# Mutating a nanobody against Sebaldella dephospho-CoA kinase

The target is dephospho-CoA kinase from Sebaldella: MVLGITGGIATGKTAVSNILQEMGFDIIDMDIISREVIKLPEIIEMLTKEFGTDILNNGGIDRKKLRNAVFDSREKVDRLDSIMHPAIIKISKEKIKELKDMKKKLIVVVIPLLFEVNLEYLADKILLVAASREKQTERIIKRDNTNRTDAENIINSQMSLDEKRKKSDYIIENNGNLSELRRKVLEFLNNLNYTGENI

The starting nanobody, numbered sequentially along its chain, is: QVQLQESGGGLVQAGGSLRLSCAASGSILSFDVVGWYRQAPGKQRELLASINSRGETNYADSVKDRFTISRDNAKNTVYLQINSLKPEDTAVYYCNSLVYTLIGFTVEYWGQGTQVTVSS

Computed backbone of the complex, before any changes:
């Protein structure tokens, strides 16, 4: 079974995937893949040709400089995504196929923006890591050193968690501490086994 | 270059209404969210309403009964209908948009603003 894990901004999907990794599950994380892709020589060459050498620091892509290169143009953002997206998807599919060929019972794929970029087809079942709007707001303010109104605007830019709850097969609400979250992950895994579903 | 242009501000009597427009130089659906902010002199900028690319709307509690955000995809325009205006609604009103990239950062665009002045 391919389990897709998604969430909203600051809902803690990475914390869930870390807990699963500690339990011995193989994790395919598309955020990690994106950071690997941006280091590939052919990707660096394509980005440099598109945006100039000013995006480089020590021979690699500097994220802040790349952001500054695209911030004034939707067309530049689209070109950035058109370079990055196909490579991220290709590598993700290759890793899923490798684990399927090894006959792994549960393959975990962490897919940020799963619904927003229509990646539902990559997974057999979807686990949503959700949180209350208040928790998301507090976590974004602290994480990004920003204010409440800007944090709210960022939350509003993504598909609402209520809509994501309706589209997901499983939900973990992450409104507490790490100990509480670990307990919910264990309950989720037990429910998969208790219903007679093979992992 | 992304350009957002606000219009529809002006002077209005208390109890009156205005319709603010935010026109985009490209497709309005290419933004992940379009929002309306306001800023009165000496105050922090506040988010009033937003509409995302899926049509989901959100409102600040202070305005949810008086303000309505809407989108006309054919005209590439987001509107803010502002009703039952009070002197404390006097501010510069800004259109804002966000795009997030697949590599995990966001890009934000602002309009120049339009003045709304409510006389008592």
């Amino acid at each position: 079974m391919v389990l897709g894990i998604t969430g909203g901004i600051a809902t803690g999907k990475t914390a869930v995937s870390n807990i699963l990794q500690e339990m011995g599950f193989d994790i395919i994380d598309m955020d990690i893949i994106s950071r690997e892709v941006i280091k590939l020589p052919e990707i660096i060459e394509m980005l440099t040709k598109e945006f100039g050498t000013d995006i480089l620091n020590n021979g690699g892509i500097d994220r802040k400089k790349l952001r500054n290169a695209v911030f004034d143009s939707r067309e530049k953002v689209d070109r950035l995504d058109s370079i990055m997206h196909p490579a991220i998807i290709k590598i993700s599919k290759e890793k899923i196929k490798e684990l399927k060929d090894m006959k792994k019972k549960l393959i975990v794929v962490v897919i940020p923006l799963l619904f927003e970029v229509n990646l539902e087809y990559l997974a057999d079942k979807i686990l949503l890591v959700a949180a209350s709007r208040e928790k998301q707001t507090e976590r974004i303010i602290k994480r990004d050193n920003t204010n409440r109104t800007d944090a709210e605007n960022i939350i509003n830019s993504q598909m609402s968690l209520d809509e994501k709850r309706k589209k997901s097969d499983y939900i973990i609400e992450n409104n507490g501490n790490l100990s509480e979250l670990r307990r919910k992950v264990l309950e989720f895994l037990n429910n998969l086994n208790y219903t007679g579903e093979n992992i | 270059q992304v350009q957002l242009q606000e219009s529809g501000g002006g002077l209005v009597q208390a109890g009156g209404s205005l319709r603010l427009s935010c026109a985009a130089s490209g497709s309005i659906l290419s933004f992940d969210v379009v929002g309306w902010y306001r800023q009165a002199p000496g105050k922090q900028r506040e988010l009033l309403a937003s509409i995302n690319s899926r049509g989901e709307t959100n409102y600040a509690d202070s305005v949810k009964d008086r303000f309505t955000i809407s989108r006309d995809n054919a005209k590439n325009t987001v509107y803010l209908q502002i009703n039952s205006l009070k002197p404390e609604d006097t501010a510069v009103y800004y259109c804002n948009s966000l795009v997030y990239t697949l590599i995990g950062f966001t890009v934000e665009y602002w309009g120049q603003g339009t003045q709304v002045t409510v006389s008592s």

Nothing here has been made or tested, so all structures and binding effects are predictions.

## 1. What comes of F to K at position 31, Y to I at 100, F to L at 105 and T to I at 106?

The set is predicted to boost binding and becomes the running best. In CDR1, K31 forms a salt bridge with the target's D78, where phenylalanine had no steady partner. In CDR3, L105 still rests against the target's R63, L66 and R67. I100 gives up tyrosine's packing around the target's L113 and E116, and I106 loses a backbone hydrogen bond to R67. The new charge pair may outweigh these losses, but no mutation is tested alone.

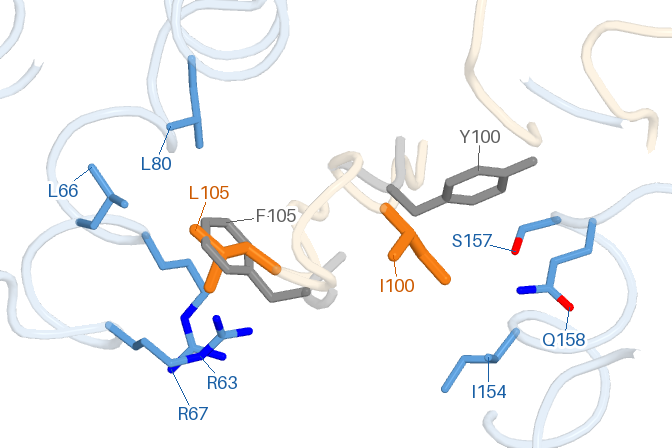
F to L at 105 and Y to I at 100 near the target's R63, L66, R67 and S157, with old side chains gray, new ones orange and target residues blue. In every panel, a dashed line is a polar contact in that particular model; only those that persist from model to model count as bonds in the text.

## 2. How about D to T at position 32, I to L at 103, L to P at 105 and Y to F at 109?

This ranks far worse, and the binder cannot be placed reliably. Threonine cannot reproduce D32's salt bridge with the target's R74, and proline may distort CDR3, though the cause remains uncertain.

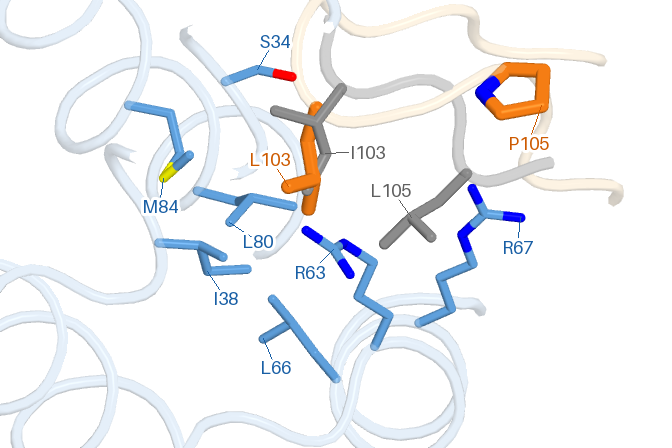
I to L at 103 and L to P at 105, with the target's R63, L66, L80 and M84.

## 3. What does R to F at position 54 do?

The calculation strongly favors it, making it the running best. In CDR2, arginine hydrogen-bonded to the backbone of the target's E116 and lay against E116 and M159. Phenylalanine drops that bond, keeps both neighbors and adds Q158. This patch appears to prefer a flat, nonpolar ring to a flexible, charged chain.

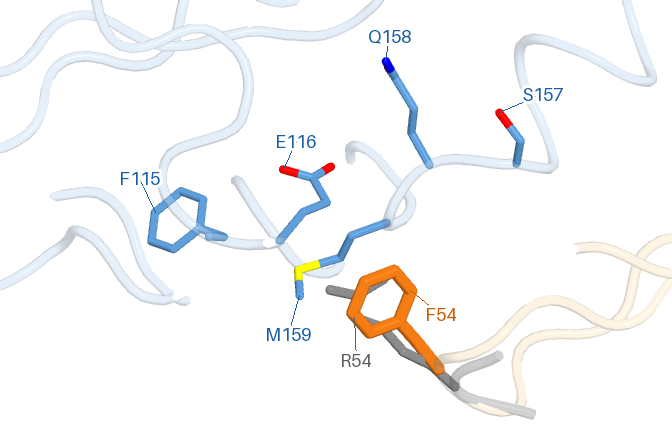
R to F at 54 beside the target's E116, Q158 and M159.

## 4. What follows from K to F at position 31, N to S at 52 and F to Y at 54?

The trio is expected to hurt badly, and no dependable binding arrangement emerges. Shortening N52 could break its hydrogen bonds to the target backbone at N156 and Q158. The lost charge at 31 or the added hydroxyl at 54 could also matter.

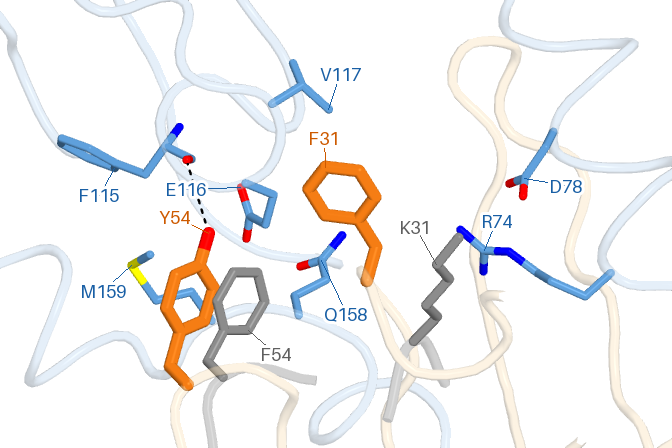
F to Y at 54 and K to F at 31, with the target's R74, D78, E116 and M159.

## 5. What about L to Y at position 105, E to G at 108 and Y to H at 109?

The result ranks far worse. Y105 leaves the target's R63, L66 and R67 for I154, while H109 loses the hydrogen bond to the backbone of target F71. Position 108 has little contact either way. CDR3 seems to have rearranged, perhaps helped by glycine's flexibility.

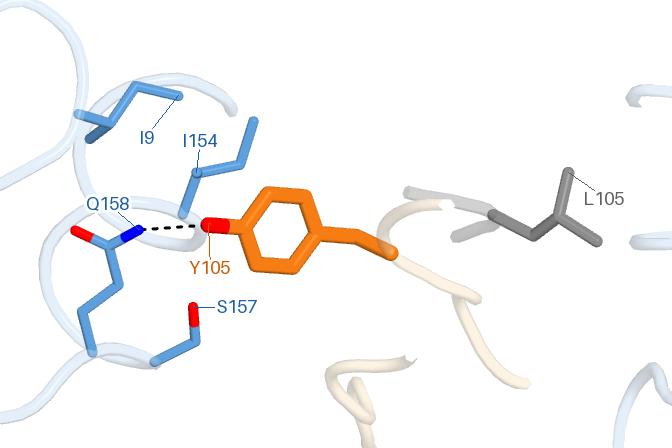
L to Y at 105 near the target's I154 and S157, with the old binder overlaid on the new pose.

## 6. Where do V to S at position 33, V to Y at 99 and V to I at 107 lead?

Predicted to be advantageous, they join the running best. V99 met only the target's R74, whereas tyrosine also reaches V77 and D81, hydrogen-bonding to the latter. A ring tipped with a hydroxyl plausibly suits this mixed surface, though the credit cannot be separated. S33 keeps the target's S157 but loses N156, and I107 keeps V77 but loses F71.

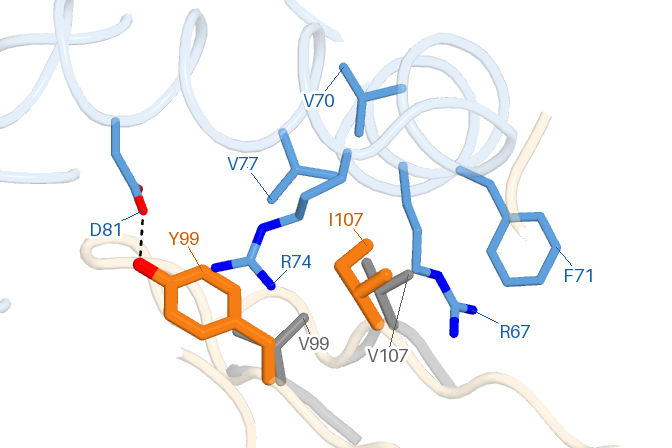
V to Y at 99 and V to I at 107 among the target's F71, R74, V77 and D81.

## 7. What happens with N to D at position 58, I to E at 103 and L to Q at 105?

These are predicted to be very damaging, and the binder docks differently. D58 loses its hold on the target's N156. I103 and L105 sat against the target's L80, M84 and L66, but their replacements end up near Y170 and D169. Polar side chains probably fit the original greasy patch poorly.

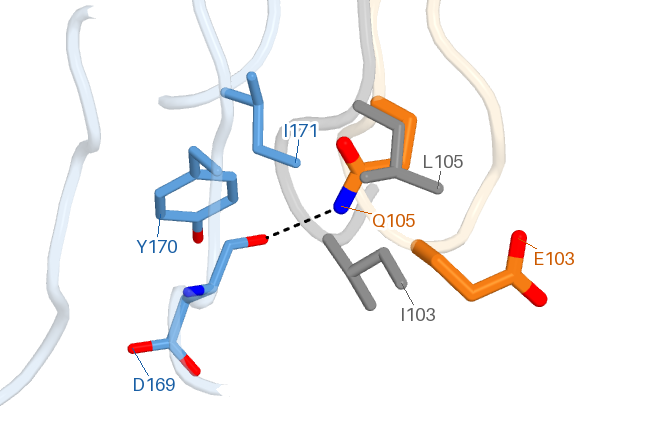
I to E at 103 and L to Q at 105 near the target's D169 and Y170, with the old binder overlaid on the new pose.

## 8. How do N to D at position 52, N to M at 58 and Y to R at 99 fare?

They are predicted to diminish binding sharply. R99 forms salt bridges with the target's D78 and D81, but also sits near the like-charged R74. Meanwhile, D52 loses the hydrogen bonds to the target backbone at N156 and Q158, and M58 loses the one to N156. The new charge pairs apparently cannot compensate.

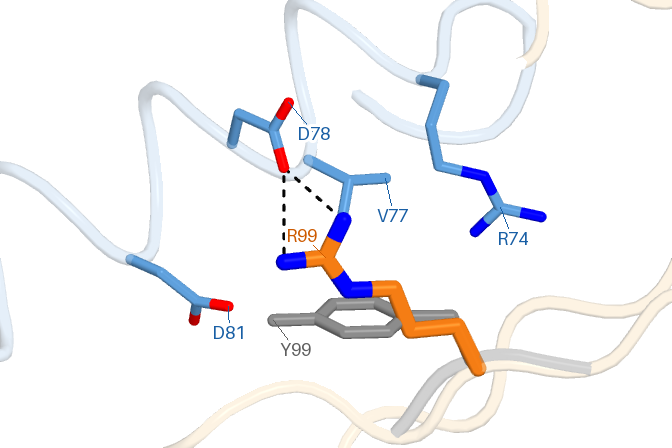
Y to R at 99 among the target's R74, V77, D78 and D81.

## 9. What about S to D at position 50, T to Q at 101, I to V at 103 and L to Y at 105?

The calculation disfavors them. D50 still bonds to the target's N156, Q101 adds hydrogen bonds to V77 and D81, and Y105 this time stays by R63, L66 and R67. However, V103 no longer reaches the target's L80, and framework residues Y37 and L47 lose packing in the target's T149–N153 stretch. Those losses may offset the gains.

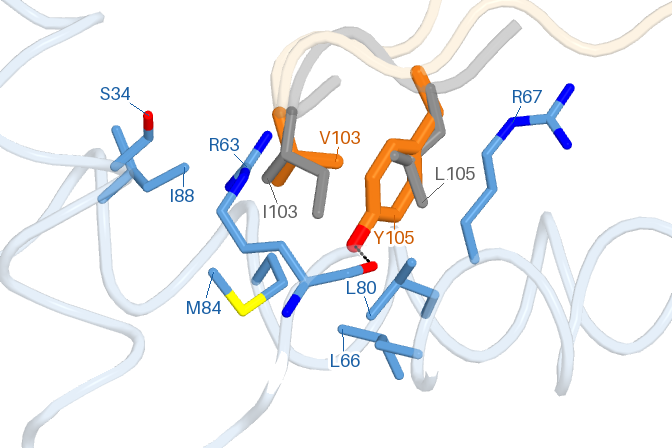
I to V at 103 and L to Y at 105 beside the target's R63, L66, L80 and M84.

## 10. What is the effect of S to K at position 27, K to R at 31 and E to Q at 56?

They are predicted to be tolerated, ranking about level, so the running best stays. R31 preserves the salt bridge with the target's D78, and position 27 has little contact either way. Q56 retains the hydrogen bonds to the target's S160. Removing the negative charge near the target's E163 brings no evident gain in this combination.

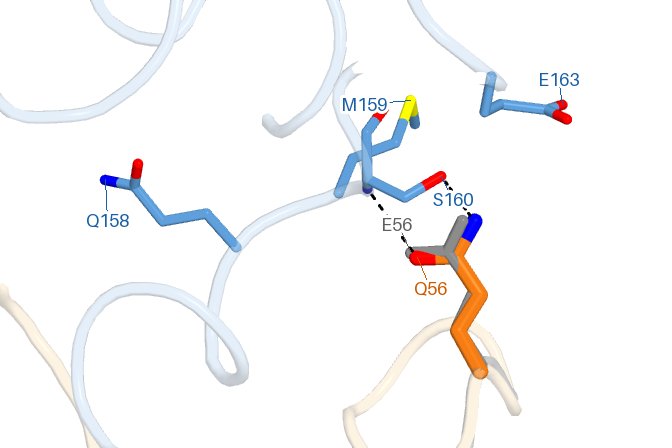
E to Q at 56 near the target's S160 and E163.

## 11. How does the design respond to N to T at position 52, G to R at 104 and Y to F at 109?

It ranks much worse. T52 only grazes the target backbone that asparagine bonded to, and F109 lacks the hydroxyl to bond with target F71. R104 gains a salt bridge to the target's D31 but approaches its positive K13. Any of the three could contribute.

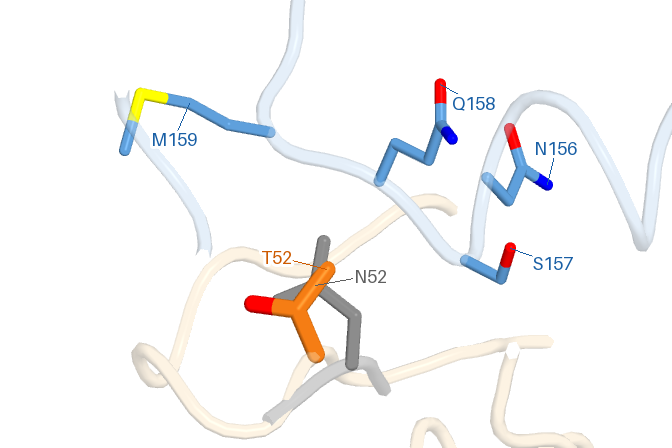
N to T at 52 alongside the target's N156, S157 and Q158.

## 12. What does E to L at position 56 do?

This mutation is expected to hurt. Leucine still touches the target's S160 but cannot hydrogen-bond to it. Since glutamine kept those bonds in round 10, they probably matter more than the charge.

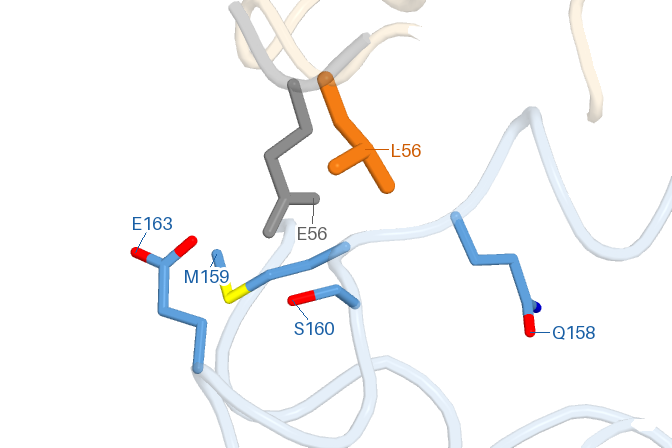
E to L at 56 near the target's M159, S160 and E163.

## 13. What does Y to R at position 109 do?

Predicted binding is essentially unchanged, and Y109 stays. Arginine also lies against the target's F71 and bonds to its backbone, suggesting that a long hydrogen-bond donor can stand in for tyrosine.

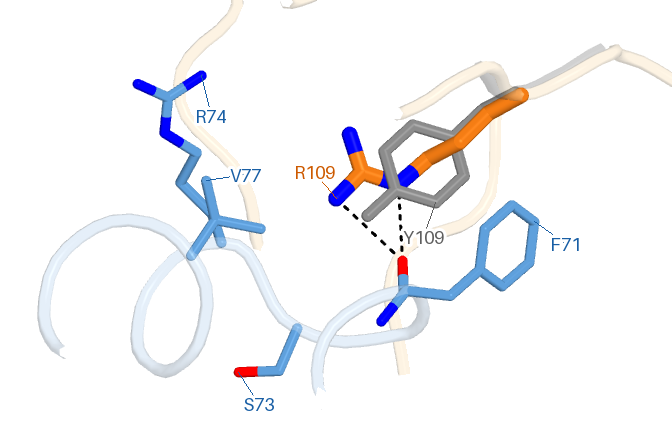
Y to R at 109 beside the target's F71.

## 14. And S to R at position 33?

It ranks worse. Serine touched the target's S157, while arginine also reaches N156 and hydrogen-bonds to N153. However, the binder's N96 and L47 both lose contact with N153, so the larger side chain seems to displace existing partners.

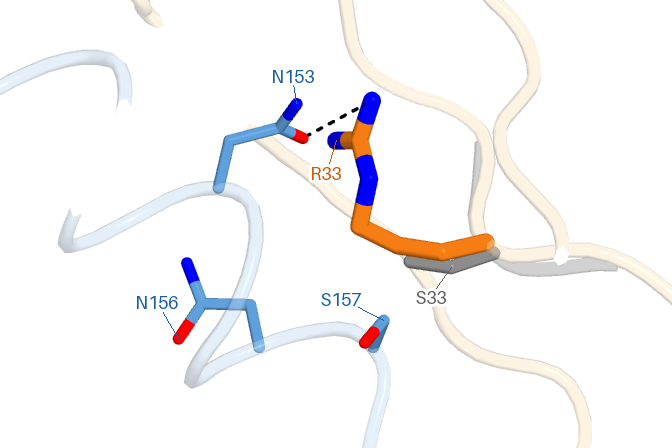
S to R at 33 beside the target's N153, N156 and S157.

## 15. What results from F to T at position 54, E to M at 56, T to S at 101 and Y to L at 109?

The calculation strongly disfavors the set. T54 loses the ring's packing against the target's E116, Q158 and M159. M56 and L109 lose the hydrogen bonds to target S160 and F71, while position 101 remains marginal. The losses at 54 and 56 agree with rounds 3 and 12.

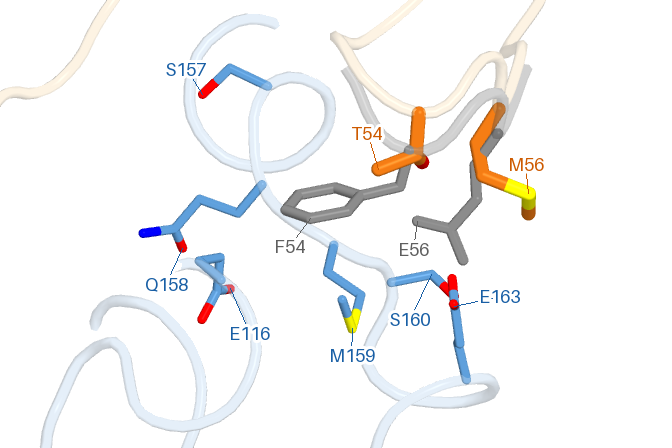
E to M at 56 and F to T at 54 near the target's E116, M159 and S160.

## 16. What about E to L at position 56, N to F at 96, L to F at 102 and I to V at 103?

These are predicted to diminish binding. L56 again forfeits the bonds to the target's S160, F96 loses the bond to N153, and V103 falls short of L80. F102 keeps H85 and reaches V117 on the target. Position 56 alone could account for the decline.

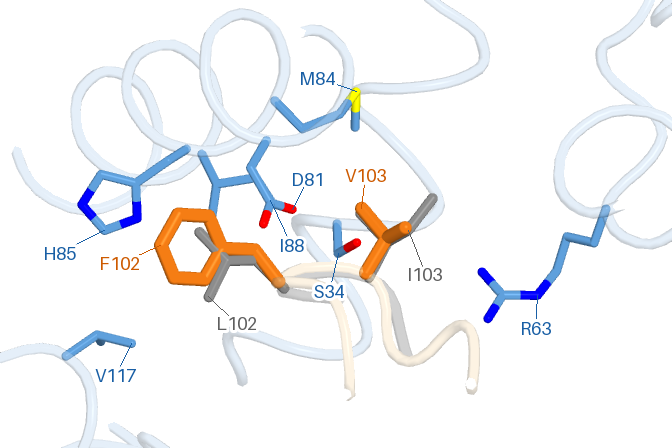
I to V at 103 and L to F at 102 near the target's M84, H85 and V117.

## What this target wants

The best design comes from round 6 and carries the mutations of rounds 1, 3 and 6. It ranks far better than the start, with a confidently predicted interface: QVQLQESGGGLVQAGGSLRLSCAASGSILSKDSVGWYRQAPGKQRELLASINSFGETNYADSVKDRFTISRDNAKNTVYLQINSLKPEDTAVYYCNSLYITLIGLIIEYWGQGTQVTVSS

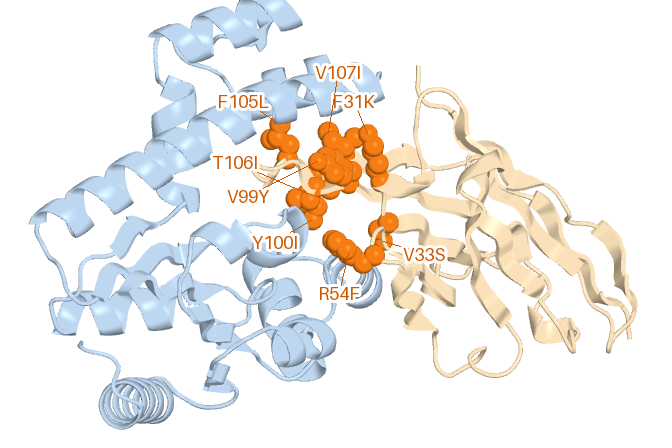
The final complex, with the target pale blue, the binder pale orange and side chains that differ from the start as orange spheres.

The predictions most clearly favor phenylalanine at binder position 54, against the target's E116, Q158 and M159, and a hydrogen-bonding glutamate or glutamine at 56, facing S160. They also favor designs that keep S50, N52 and N58 bonded around the target's N156, and Y37 and N96 bonded to its N153, with a small residue at 33.

Elsewhere, the favored designs pair a positive residue at 31 with the target's D78, and D32 with its R74. They place tyrosine at 99 toward the target's D81, nonpolar residues at 103 and 105 against its L80, M84 and L66, and tyrosine or arginine at 109 by its F71. Most of this evidence comes from combined mutations.

The predictions argue against arginine at 33, nonpolar residues at 56 and, less certainly, replacing N52 or making 103 and 105 polar. New contacts are not expected to help much when they cost established ones.